Designing a nanobody against a DUF3006 protein

The target is a DUF3006 domain-containing protein, or one domain of it: MDGTYTGVVDRIEDGEIAVILLEEDEQVIEQVDIPADRLPEPARTDGGVLSVTLEDSEVVSMEYRPDATRERRESVQEKLDRLSERLSDREE

Its site combines a helix with neighbouring strands and a loop, mixing nonpolar and charged side chains.

The starting nanobody, numbered sequentially rather than by antibody convention, is: QLQLVESGGGLVQAGGSLRLSCTASGSTQRAGWFRQGPGKEREFVAVIGWSGRLIYYVDSVKGRFTISRDNAKNTLYLQMNSLKSEDTAVYYCAASEYYGGDFDYWGKGTRVTVSS

All structures and binding outcomes here come from computation, not measurement. Each trial makes swaps in the incumbent, the best nanobody so far, and they are carried forward only if predicted binding improves.

Problem: What happens with isoleucine in place of Leu54 and phenylalanine in place of Tyr99?

Solution: The variant is predicted to bind worse, and its position on the target is uncertain. In the incumbent, Leu54 touches target Asp46 and Arg73, while Tyr99 meets target Val8, Gly47, Arg72 and Val76. Either the altered branching or the missing hydroxyl could matter.

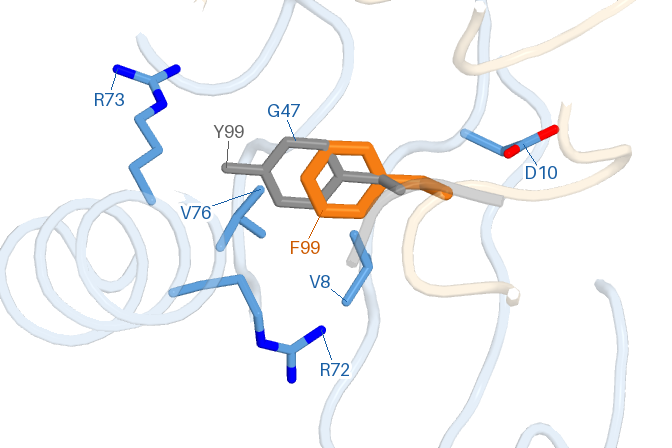
Phenylalanine (orange) in place of Tyr99 (gray), with target Val8, Asp10, Arg72 and Val76 (blue). Each close-up shows one of several predicted models, with close polar atoms joined by dashes; some don't hold up in repeat predictions, and the text doesn't count them.

Problem: What about glycine in place of Arg53?

Solution: Predicted binding is about unchanged, so the incumbent stays. Arg53 only grazes target Arg44 and Thr45, which may explain why removing its side chain matters little.

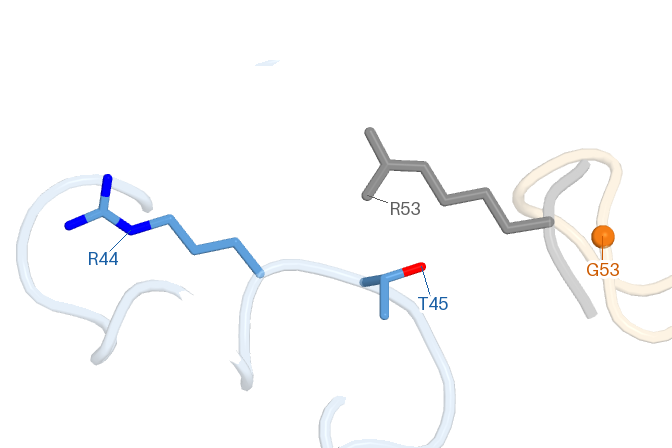
Glycine in place of Arg53, with target Arg44 and Thr45.

Problem: How does arginine in place of Tyr99 fare?

Solution: It is expected to reduce affinity greatly, and no dependable pose emerges. A flexible, charged chain probably substitutes poorly for a ring against target Val8 and Val76.

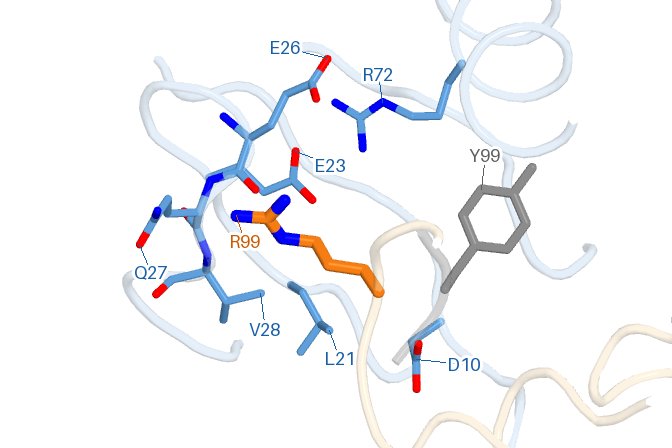
Arginine in place of Tyr99, overlaid on the earlier pose, with target Asp10, Glu23 and Arg72.

Problem: What follows from leucine in place of Gln29 and histidine in place of Trp50?

Solution: The pair is predicted to bind far worse, and how it sits on the target is unclear. Leucine cannot reproduce Gln29's hydrogen bonds to target Asp10 and Asp46, and histidine offers less surface to target Arg11 and Ile12. Either could be responsible.

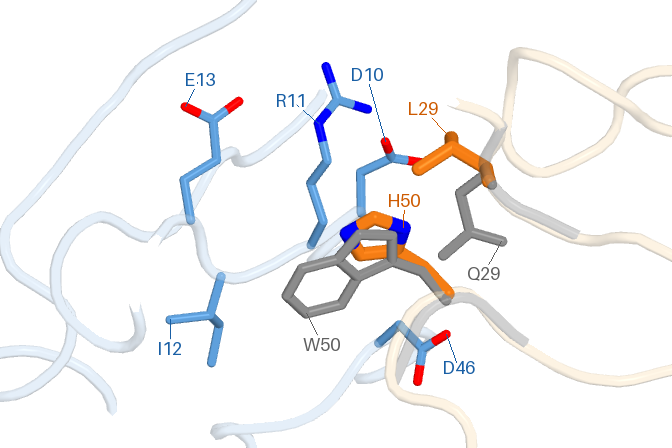
Leucine in place of Gln29 and histidine in place of Trp50, overlaid on the earlier pose, with target Asp10, Arg11 and Asp46.

Problem: What does threonine in place of Tyr99 do?

Solution: It is expected to reduce affinity sharply, leaving placement uncertain. Threonine offers a hydroxyl but probably cannot span the surface that tyrosine covers.

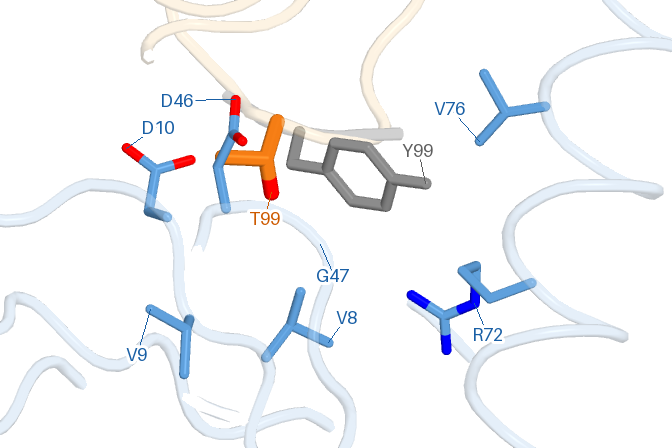
Threonine in place of Tyr99, overlaid on the earlier pose, with target Val8, Asp10 and Val76.

Problem: What about phenylalanine in place of Arg30, asparagine in place of Leu54 and tyrosine in place of Gly100?

Solution: This design is predicted to bind better and becomes the incumbent. Gly100's backbone hydrogen bond to target Lys79 gives way to a ring touching target Val8, Arg72, Arg73 and Val76, with a hydrogen bond to target Gly47. Phe30 keeps contact with target Val76, and Asn54 bonds to target Asp46's backbone. The added packing plausibly outweighs binder Gln29's lost hydrogen bonds, though no swap is isolated.

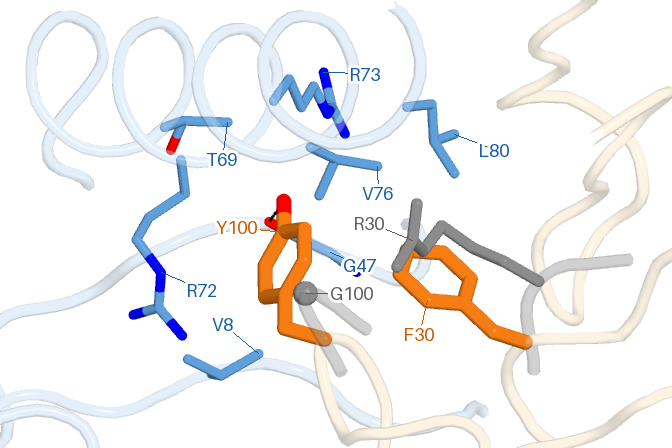
Tyrosine in place of Gly100 and phenylalanine in place of Arg30, with target Val8, Gly47 and Val76.

Problem: How do phenylalanine in place of Gln29, leucine in place of Asn54 and phenylalanine in place of Tyr99 fare?

Solution: They are expected to reduce affinity, and the nanobody cannot be placed reliably. Asn54 and Tyr99 both hydrogen-bond to target Asp46, so removing polar groups may leave that loop short of partners.

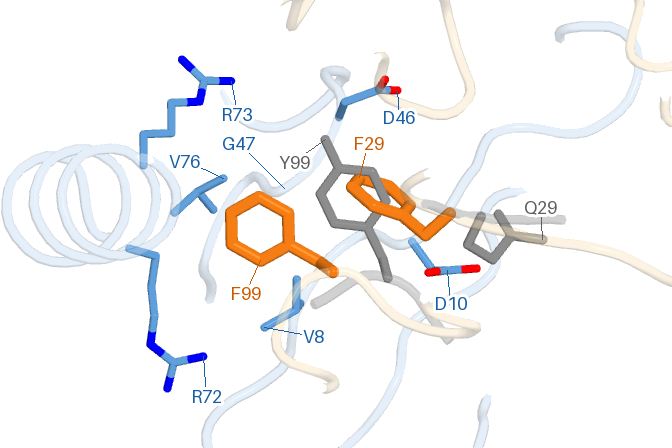
Phenylalanine in place of both Gln29 and Tyr99, with target Asp10, Asp46 and Gly47.

Problem: What comes of phenylalanine in place of Tyr56, tryptophan in place of Tyr99 and isoleucine in place of Tyr100?

Solution: The variant is predicted to bind worse. Phe56 still lies against the target helix, but Trp99 loses the hydrogen bonds to target Asp10 and Asp46, and Ile100 only brushes target Val76 and Lys79. New hydrogen bonds elsewhere apparently cannot compensate.

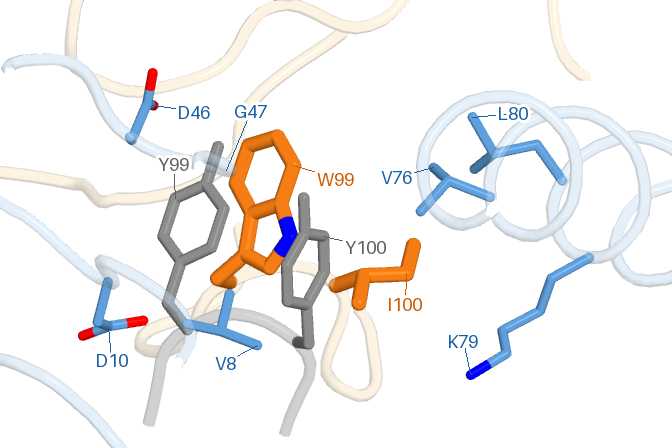
Tryptophan in place of Tyr99 and isoleucine in place of Tyr100, with target Asp46, Gly47 and Val76.

Problem: And glutamine in place of Trp50?

Solution: This swap is expected to reduce affinity. Gln50 still touches target Arg11 and keeps its backbone hydrogen bond to target Asp46, but loses packing against target Ile12 and Asp46, suggesting that the broad ring matters.

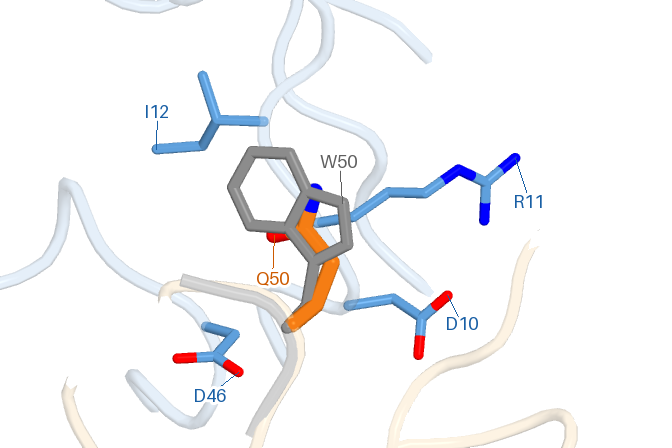
Glutamine in place of Trp50, with target Arg11, Ile12 and Asp46.

Problem: What happens with serine in place of Tyr56, arginine in place of Tyr98 and methionine in place of Tyr100?

Solution: The design is predicted to bind worse, and its pose moves. Ser56 gains a hydrogen bond to target Asp81, but Arg98 loses target Val28, and Met100 touches only target Val76 and Lys79. Lost aromatic packing is a plausible cause.

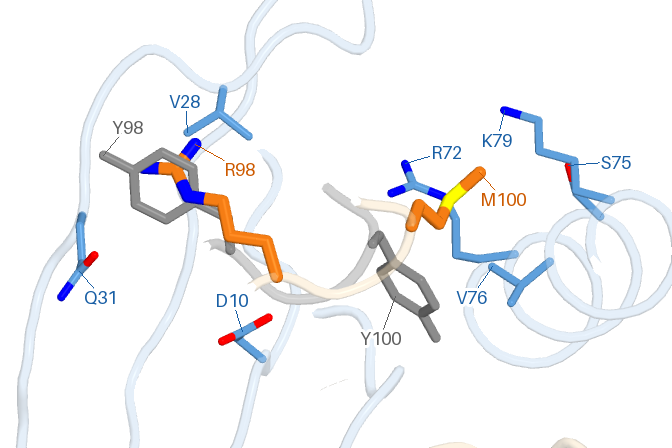
Methionine in place of Tyr100 and arginine in place of Tyr98, with target Val28, Val76 and Lys79.

Problem: What does glycine in place of Tyr99 do?

Solution: It is expected to reduce affinity. Tyr99 covers target Val8 and Gly47 and hydrogen-bonds to target Asp10 and Asp46, whereas glycine scarcely reaches Asp10. Binder residues 29, 50 and 98 also lose contacts, so the ring may support its neighbours.

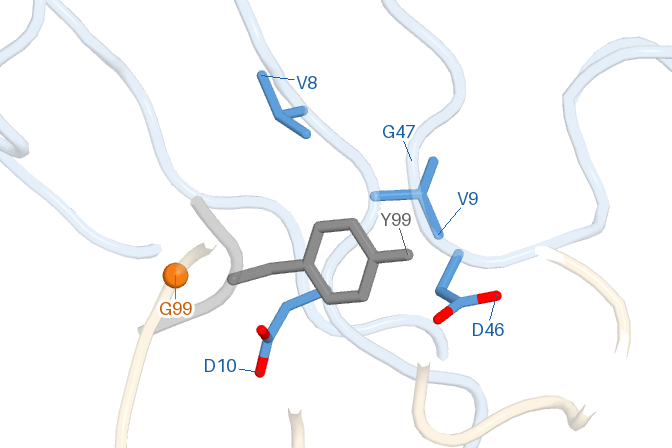
Glycine in place of Tyr99, with target Val8, Asp10 and Asp46.

Problem: What about histidine in place of Gln29 and leucine in place of Phe103?

Solution: Together they are expected to enhance affinity, and both are kept. In a shifted pose, His29 hydrogen-bonds to target Asp46 and Asp10's backbone, where Gln29 merely touches Asp10. Position 103 goes from having no lasting partner to grazing target Leu83. Histidine seems the likelier contributor, but neither swap is tested alone.

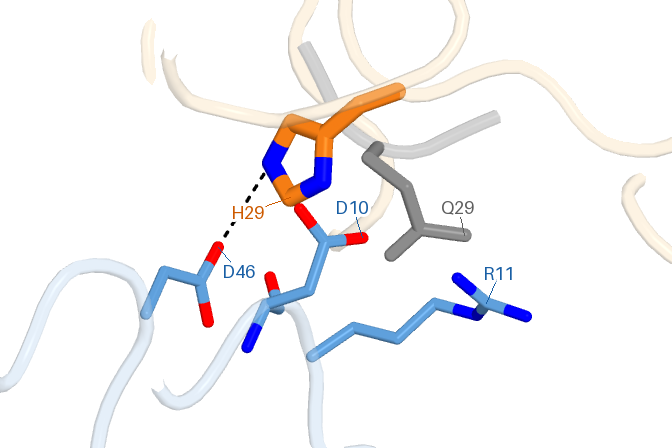
Histidine in place of Gln29, with target Asp10, Arg11 and Asp46.

Problem: How does arginine in place of Tyr56 fare?

Solution: The variant is predicted to bind better and becomes the incumbent. Arginine preserves the hydrogen bond to target Gln77 and contact with target Leu80, adding a salt bridge to target Asp81. That charge pairing probably helps, as may binder Asn54's new contacts with the target helix.

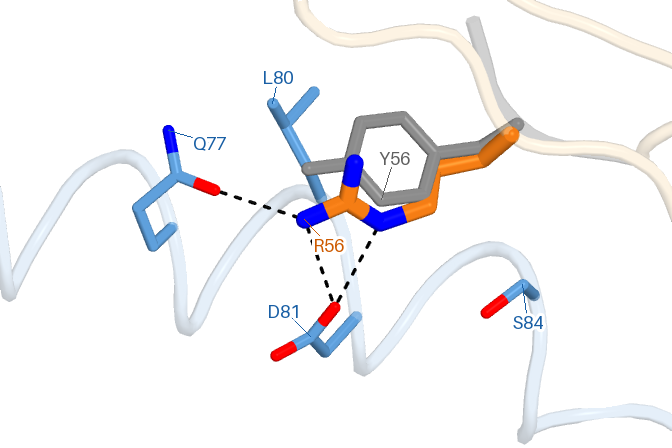
Arginine in place of Tyr56, with target Gln77, Leu80 and Asp81.

Problem: What follows from leucine in place of His29, serine in place of Arg53 and arginine in place of Tyr99?

Solution: The design is predicted to bind far worse, without a dependable pose. All three replaced residues contact target Asp46, Arg53 now through a salt bridge, so the swaps may dismantle that cluster.

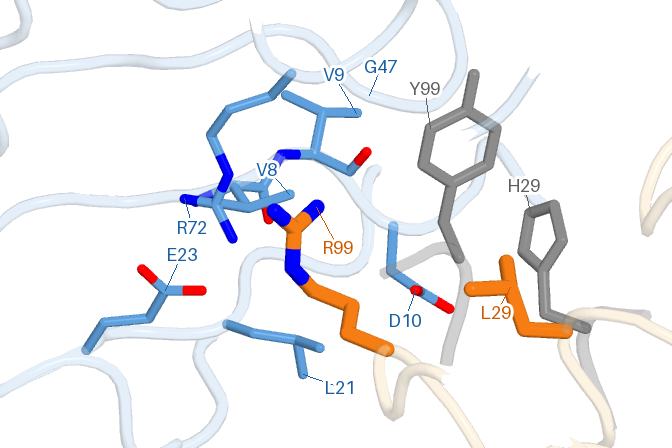
Arginine in place of Tyr99 and leucine in place of His29, overlaid on the earlier pose, with target Val8, Asp10 and Gly47.

Problem: What about arginine in place of Phe30, leucine in place of Tyr98 and histidine in place of Leu103?

Solution: These are expected to reduce affinity greatly, leaving the pose unresolved. Phe30 covers target Val76 and Leu80, and Tyr98 covers target Asp10, Leu21 and Val28. Both largely nonpolar patches may prefer rings, though the swaps' effects cannot be separated.

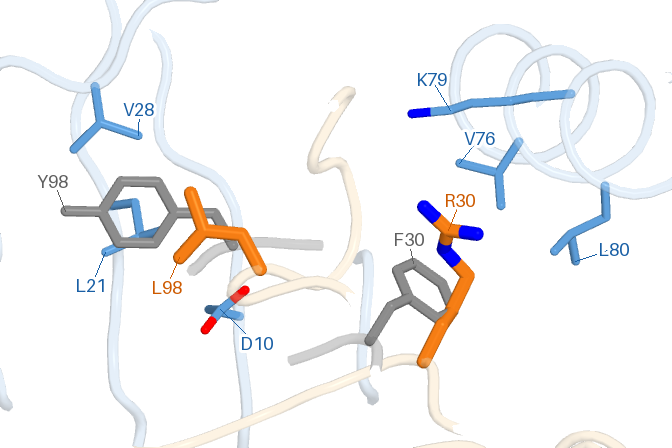
Leucine in place of Tyr98 and arginine in place of Phe30, with target Leu21, Val28 and Leu80.

Problem: What comes of leucine in place of Phe30 and tyrosine in place of Asp102?

Solution: This pair is predicted to bind far worse, with no reliable placement. Leucine offers the target helix less surface, and tyrosine cannot replace Asp102's salt bridge to target Lys79. Either loss could explain it.

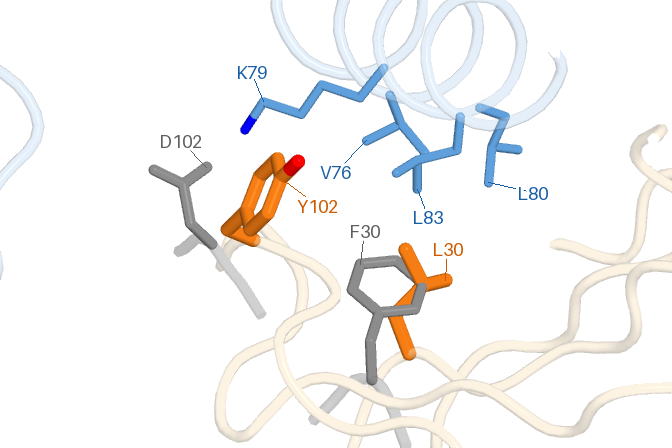
Leucine in place of Phe30 and tyrosine in place of Asp102, with target Val76, Lys79 and Leu80.

The best design carries His29, Phe30, Asn54, Arg56, Tyr100 and Leu103. It is predicted to bind far better than the start, with moderate confidence in its interface. Its sequence is: QLQLVESGGGLVQAGGSLRLSCTASGSTHFAGWFRQGPGKEREFVAVIGWSGRNIRYVDSVKGRFTISRDNAKNTLYLQMNSLKSEDTAVYYCAASEYYYGDLDYWGKGTRVTVSS

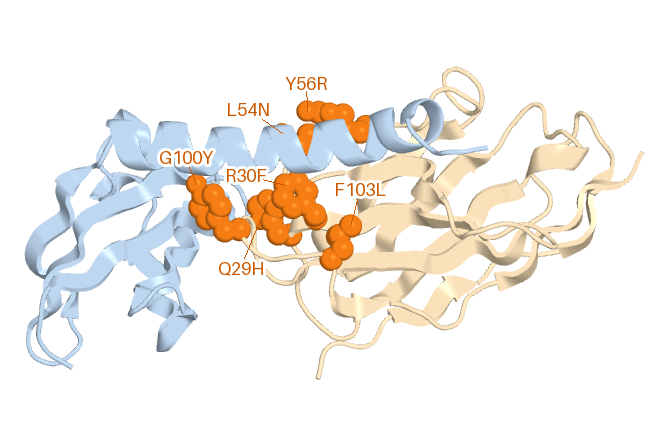
The final complex, target pale blue and binder pale orange, with changed side chains as orange spheres.

The predictions favor aromatic packing bordered by polar partners. Single swaps support binder Tyr99, beside target Asp10, Asp46 and Gly47, and binder Trp50, against target Arg11. They also support positive Arg56 opposite target Asp81. Combined swaps suggest tyrosine at 100 against target Val8 and Val76, phenylalanine at 30 against target Val76 and Leu80, and tyrosine at 98 over target Leu21 and Val28. They likewise suggest a hydrogen-bonding residue at 29 near target Asp46 and an acid at 102 facing target Lys79. The predictions disfavor shrinking these rings, putting arginine at 99, or stripping polar partners from target Asp46.